# A nanobody on the helices of an Hpt domain

We began with a nanobody modelled against a largely helical surface of its target, an Hpt domain-containing protein from Arthrobacter.

The target: MTAVKERQITRTLTSAAALNELSEQMGREAVRQFVGNYIHMWNGRFERLVTALEEPDYPGAMDVVLSIKISSQMAGALRLAGYALIAQDMVRAADHAGLVSLLDPLQRCGEDTVRALSESLSRL

The starting nanobody: QLQLVESGGGLVQAGGSLRLSCTASGSVSSMGWFRQGPGKEREFVAYIIVKNGNTYYADSVKGRFTISRDNAKNTLYLQMNSLKSEDTAVYYCAAYSRGRGRRLVWGKGTRVTVSS

Here is the predicted structure of the unmutated complex.
């Protein structure tokens, strides 16, 4: 379970259906705020993960990874949620080498996700 | 703007040794080595945390490779011993800058060829 090893990571970056579902439950304006906040928090979340691994602080790394996973699932950010699931397993196993190997693809996926959600937000 | 410059690559016989160097132009919080062999994806080799000196290695290189750092020179080293043909790759230095807006920065790479 090392270096960007495939656990089934969905090819789908984001799901419009997930956002539509959330919009039906919360209303369009609440979803705009949620997605906007998600976009705004991404760099900070990634920076917290890198900082936690440098300590190392595995409980702190787990907190961040779960935050990424749960918020990504809600926002329909399916691929990033998949990466977060892999990271969760690696943190649980204290697999530091695996986590370092995951950081670059995780960051790139997060950047792509933020870009896609920003485009979705402009259409709400 | 953080820049990383690698050196020390070359041709070496199996069983031989090489030492790679990487000098960073600015403050870094962690540094490491990655490699990309022919037809393969880039893979993790070794990593060091600046503040505490902790090191991490890929299983394939444990016991043969040693990562170290000269803090005064802002220079990362990889001592590679007992080299095998499967160690043939372009070796890339990578680092996270200290501070906000961190992104993994890559050097241009240095080629290592292990012949039998």
């Amino acid at each position: 379970m090392t270096a960007v090893k495939e656990r089934q990571i969905t090819r789908t970056l984001t799901s419009a259906a997930a956002l539509n579902e959330l919009s039906e439950q919360m209303g369009r304006e609440a979803v705009r705020q949620f997605v906007g906040n998600y976009i705004h928090m991404w760099n900070g979340r990634f920076e917290r993960l890198v900082t936690a691994l440098e300590e190392p602080d595995y409980p702190g790394a787990m907190d961040v990874v779960l935050s990424i996973k749960i918020s990504s699932q809600m926002a329909g950010a399916l691929r990033l949620a998949g990466y977060a699931l892999i990271a969760q397993d690696m943190v649980r196993a204290a697999d530091h080498a695996g986590l370092v190997s995951l950081l670059d693809p995780l960051q790139r996926c997060g950047e792509d996700t933020v870009r896609a959600l920003s485009e979705s937000l402009s259409r709400l | 703007q953080l820049q990383l410059v690698e050196s020390g690559g070359g041709l070496v016989q199996a069983g031989g040794s090489l030492r790679l160097s990487c000098t960073a132009s600015g403050s870094v919080s962690s540094m490491g080595w990655f490699r990309q062999g022919p037809g393969k994806e880039r893979e993790f080799v070794a990593y060091i945390i600046v503040k505490n000196g902790n090191t991490y290695y890929a299983d394939s290189v444990k016991g043969r490779f040693t990562i170290s750092r000269d803090n005064a020179k802002n220079t990362l080293y990889l001592q590679m011993n007992s080299l095998k043909s499967e160690d043939t790759a372009v070796y890339y230095c990578a680092a996270y800058s200290r501070g906000r807006g961190r992104r993994l920065v890559w050097g241009k790479g240095t080629r290592v060829t292990v012949s039998s």

Every structure and verdict here came from prediction, with no affinity ever measured. Residues were numbered sequentially along each chain, without an antibody numbering scheme.

Much of the binder gathered around the target's E54. The binder's S29 and S30 hydrogen-bonded to it, I49 lay against it, and R102 formed a salt bridge. Next door, the binder's K51 paired with the target's E55. The binder's aromatic F44, Y47 and Y56 covered a target patch made of H96, A97 and V100, while its L104 and W106 rested on the target's D104. This design was our first running best.

## 1. M31S + R100S

M31S + R100S was predicted to leave binding about the same. Binder position 31 made no lasting target contact as methionine or serine, and position 100 only grazed the target's E47 either way. An arginine near a glutamate can look valuable, but these formed no steady salt bridge. Neither change was kept.

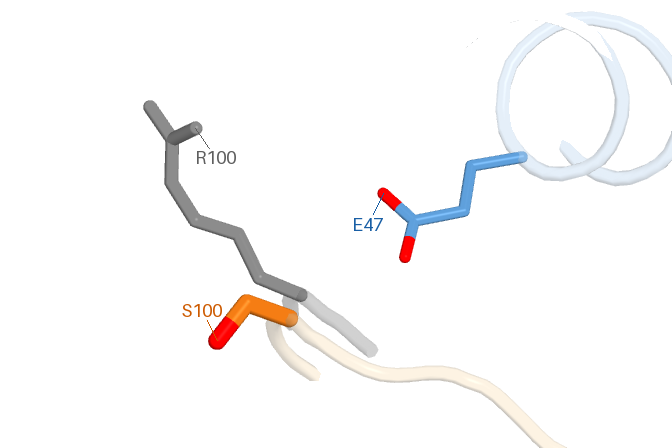
R100S beside the target's E47, with the old side chain gray, the new one orange and the target blue. Throughout, dashed lines are the polar contacts of just the one model drawn; the text follows the consensus of the predictions, so the two can differ.

## 2. S30G + Y47V

With S30G + Y47V, the modelled interface deteriorated sharply, and the pair was dropped. Glycine removed the hydroxyl that had bonded to the target's E54, and valine replaced the ring lying on the target's V100. The mutant could not be placed reliably, and either loss might have been responsible.

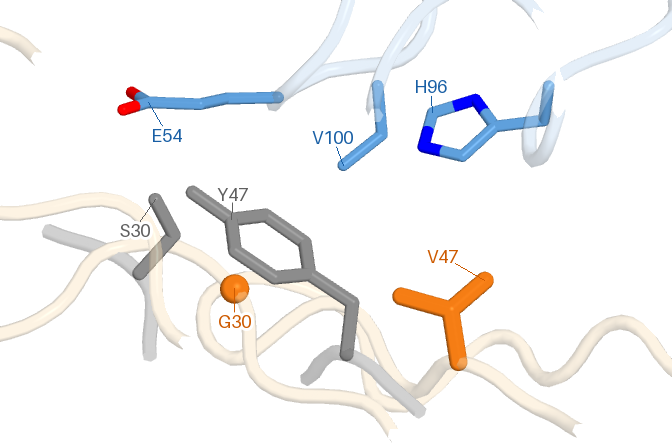
S30G + Y47V with the target's E54, H96 and V100.

## 3. Y56T

Y56T was expected to hurt badly, so the starting design stayed. The binder's tyrosine had leaned on the target's H96, and without it no dependable binding arrangement emerged. Threonine retains a hydroxyl but is much shorter, which suggested that the ring's reach and broad surface mattered.

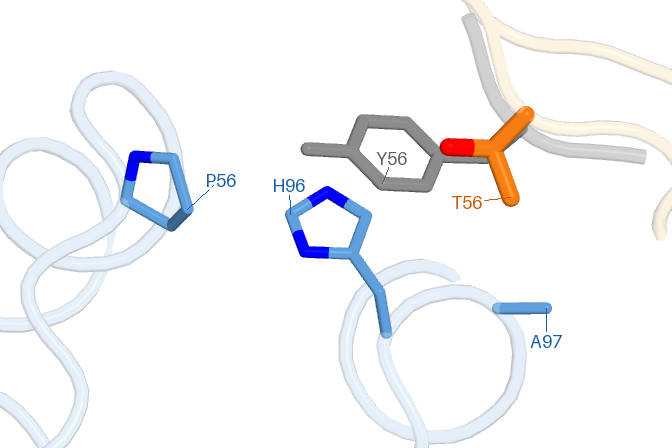
Y56T near the target's P56, H96 and A97.

## 4. S30T + R103L

S30T + R103L was computed to be strongly unfavorable and was discarded. Threonine added a methyl group where serine had bonded to the target's E54, while leucine removed the charge that had paired with the target's E111. Crowding and lost attraction were both plausible, but the mutant's placement was too uncertain to tell.

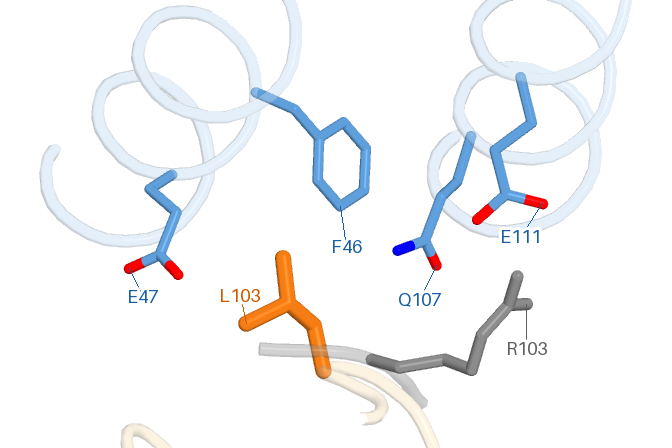
R103L among the target's F46, E47, Q107 and E111.

## 5. M31S

M31S alone was expected to make little difference. Again, neither side chain engaged the target steadily. Elsewhere, the binder's R42 gained a salt bridge to the target's D104, a reminder that an extra contact need not improve a design. The running best was unchanged.

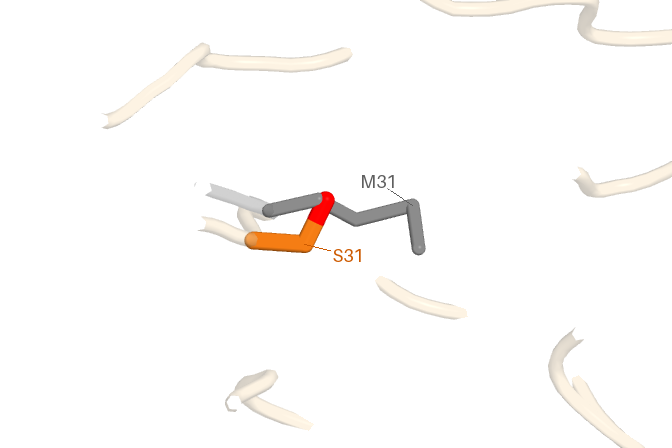
M31S, with no target residue near enough to draw.

## 6. S30R + Y47L

The S30R + Y47L mutant was expected to be a far weaker binder and was set aside. Arginine might seem a natural partner for the target's E54, but it needs much more room than the serine that had bonded there. Leucine, meanwhile, offered the target's V100 no flat ring. With no trustworthy model of the complex, both explanations remained guesses.

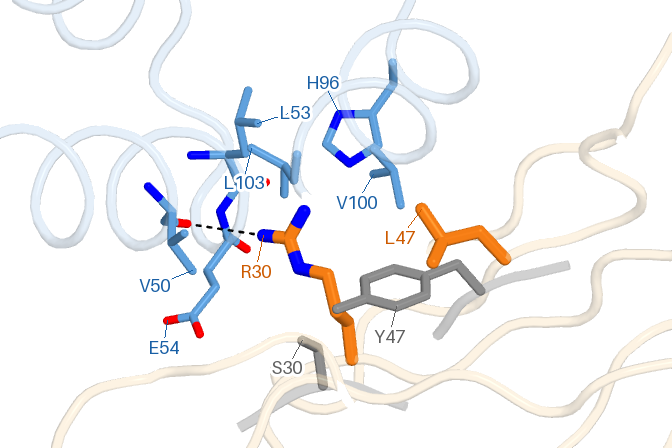
S30R + Y47L with the target's V50, L53, E54, H96, V100 and L103.

## 7. Y47F + I49K

Y47F + I49K was predicted to diminish binding greatly, and it went no further. Phenylalanine preserved the ring that had met the target's V100, whereas lysine put a flexible, charged chain where isoleucine had pressed against the target's E54. The mutant found no convincing fit. Lysine was the more drastic change, though the pair could not establish blame.

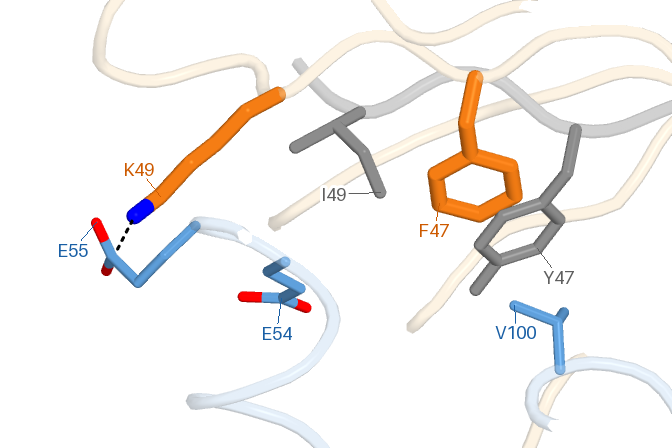
Y47F + I49K beside the target's E54, E55 and V100.

## 8. R100S

R100S by itself was computed to be roughly neutral. Serine brushed the target's E47 just as arginine had, so the charge seemed dispensable in this design. We still had the starting sequence as the running best.

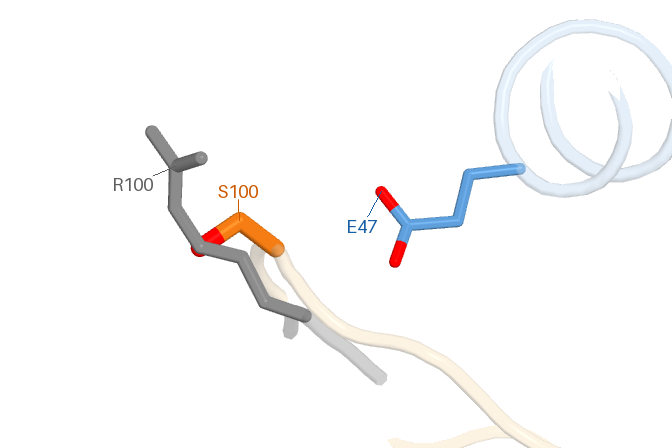
R100S next to the target's E47.

## 9. I49N

I49N was expected to hurt severely and was not retained. The binder's isoleucine had nestled against the target's E54, and with asparagine the binder's position became uncertain. Glutamate has a nonpolar stem beneath its charged tip, so a hydrophobic neighbor may have suited it better. That reading also fitted the earlier mutant carrying I49K.

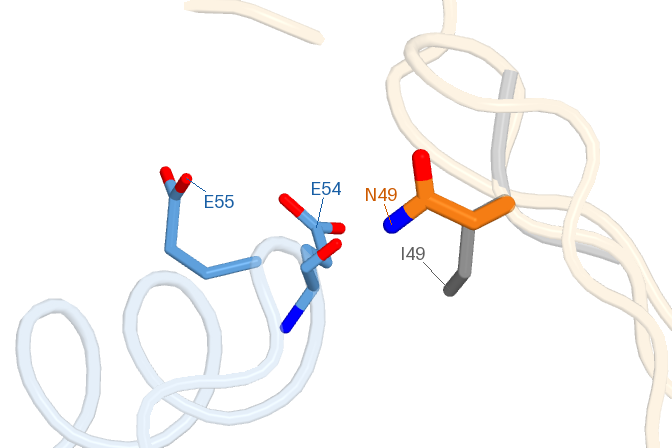
I49N laid onto the earlier design's pose, with the target's E54 and E55.

## 10. Y96I + R98L

With Y96I + R98L, the modelled interface improved greatly, and this mutant became the running best. The binder's Y96 had touched the target's F46, V50 and L103, whereas isoleucine touched only V50. Binder position 98 had no stable target contact before or after.

Around them, the binder's L104 gained contact with the target's L103, and its R42 formed a salt bridge with the target's D104, although close to the target's like-charged R108. The binder's F44 lost the target's A97, and its R102 lost the target's V50. Perhaps a smaller hydrophobic residue let the loop settle better, but the contacts did not clearly explain the gain, and neither change could be credited alone.

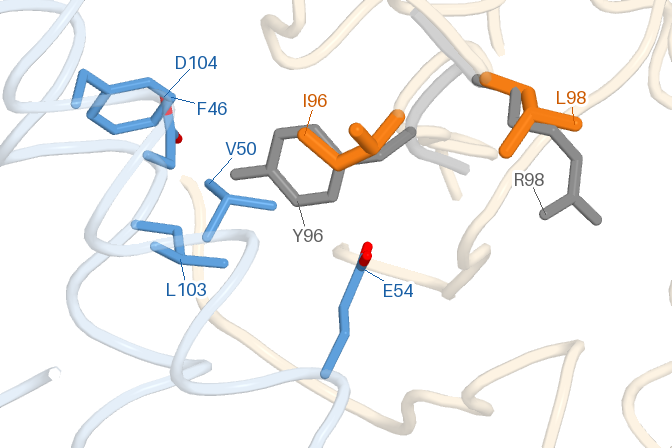
Y96I + R98L with the target's F46, V50, E54, L103 and D104.

## 11. I49K + N54L

Added to the new running best, I49K + N54L was computed to be highly unfavorable and was rejected. The binder's N54 had made no persistent target contact, while its I49 had rested on the target's E54. No reliable complex emerged. Suspicion again fell on losing that isoleucine, although an effect of N54L on loop shape remained possible.

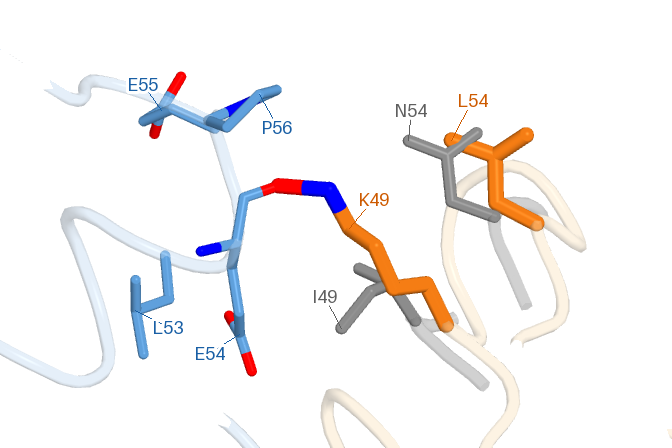
I49K + N54L near the target's L53, E54, E55 and P56.

## 12. Y56F + G101N

Y56F + G101N was expected to give a much weaker binder, and neither change survived. Tyrosine had by now contacted the target's H96 and A97, but phenylalanine reached only H96. Asparagine preserved glycine's backbone hydrogen bond to the target's E47. Elsewhere, the binder's R42 left the target's D104 and R108, and its N52 lost a hydrogen bond to the backbone of the target's E54. Either change might have shifted the binder's seating.

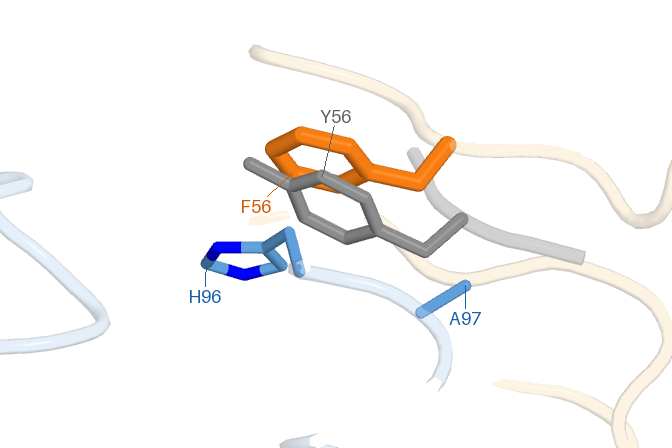
Y56F beside the target's H96 and A97.

## 13. R103Q

R103Q was predicted to diminish binding, so arginine stayed. In the running best it only skimmed the target's F46, Q107 and E111, and glutamine skimmed Q107 alone. The binder's R42 again parted from the target's D104 and R108, while its F44 traded the target's S101 for A97. A positive charge near the target's E111 may have helped even without a steady salt bridge.

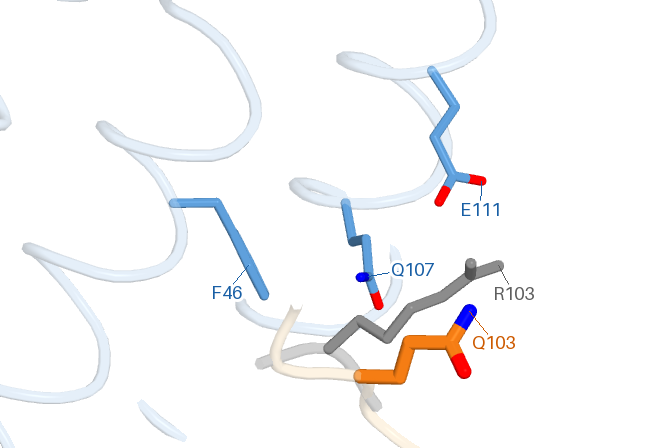
R103Q with the target's F46, Q107 and E111.

## 14. S29R + Y56G

The modelled interface deteriorated drastically with S29R + Y56G, leaving the running best in place. Bulky arginine replaced a serine bonded to the target's E54, and glycine erased the ring covering the target's H96 and A97. The binder could no longer be positioned with confidence. Judging from Y56T, losing the ring might have sufficed, so the effect of S29R remained unknown.

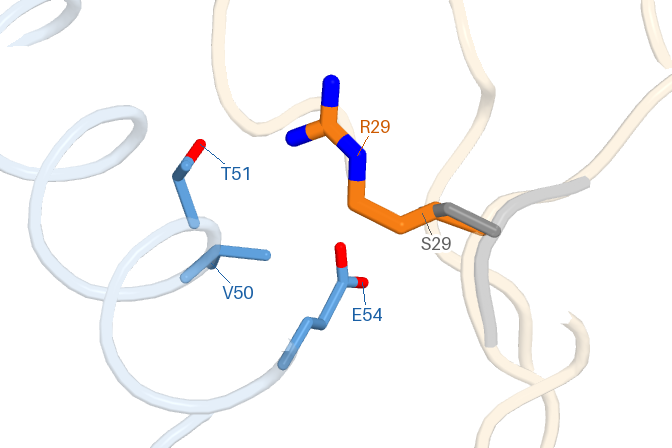
S29R laid onto the earlier design's pose, with the target's V50, T51 and E54.

## 15. K51Q

K51Q was expected to hurt a great deal and was not adopted. Lysine had both lain along the target's E55 and formed a salt bridge with it, whereas neutral glutamine held no lasting contact. The binder also lost its R42 contacts and the touch of Y56 on the target's A97. New contacts, from its F44 to the target's A97 and its W106 to the target's D104, did not compensate. The missing charge pair seemed the likeliest cause.

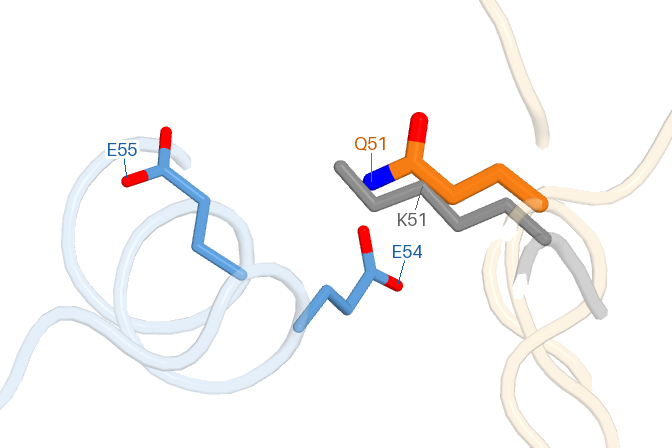
K51Q near the target's E54 and E55.

## 16. R100S

R100S, now made alongside the retained Y96I + R98L, was predicted to boost binding and became the running best. Arginine had only glanced off the target's E47, and serine made no steady contact, so the contacts offered no explanation. The same change had been neutral earlier, suggesting that its value depended on the surrounding loop.

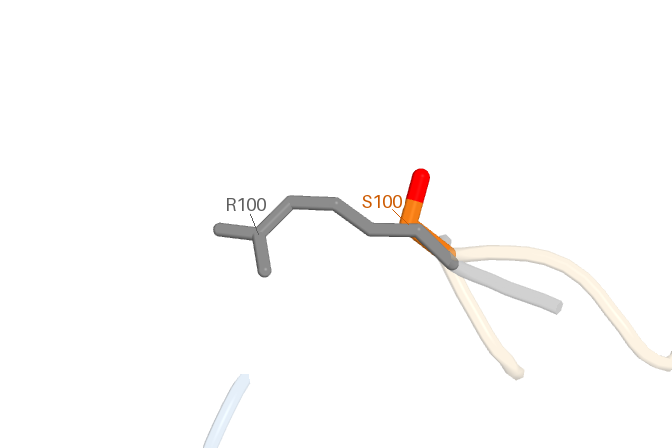
R100S, with no target residue within drawing distance.

## The design and its target

The best design overall carried Y96I + R98L + R100S. Its interface was confidently modelled, and it was expected to be a far stronger binder than the start.

Its sequence: QLQLVESGGGLVQAGGSLRLSCTASGSVSSMGWFRQGPGKEREFVAYIIVKNGNTYYADSVKGRFTISRDNAKNTLYLQMNSLKSEDTAVYYCAAISLGSGRRLVWGKGTRVTVSS

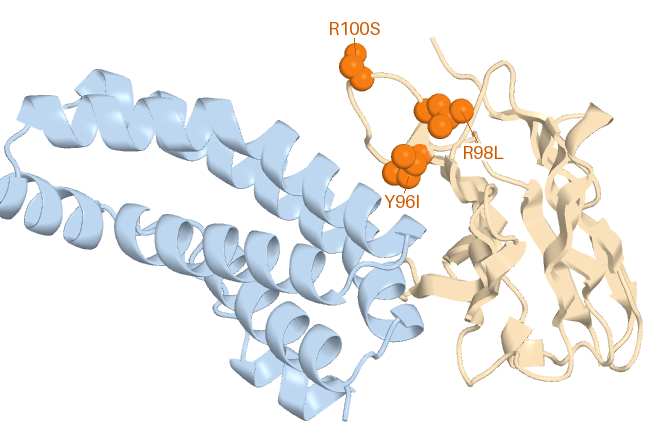
The whole final complex, with the target pale blue, the binder pale orange and the side chains changed by Y96I + R98L + R100S as orange spheres.

So what did this target want? At its acidic E54 and E55, the predictions favored a binder offering small hydrogen-bonding side chains at 29 and 30, hydrophobic isoleucine at 49, and positive charges at 51 and 102, with N52 bonding to the target's backbone. Over the target's H96, A97 and V100, they favored keeping the binder's aromatic rings, most clearly Y56. Arginine at binder position 103 was preferred near the target's E111. Single changes supported binder positions 49, 51, 56 and 103, while the others rested on paired changes or contacts alone.

The room for improvement lay in the binder's long third loop, where the predictions favored I96 and L98 together, and then S100. They argued against making binder position 49 polar, shrinking 56, or neutralizing 51 or 103, and, less conclusively, against disturbing the binder's S30 or Y47.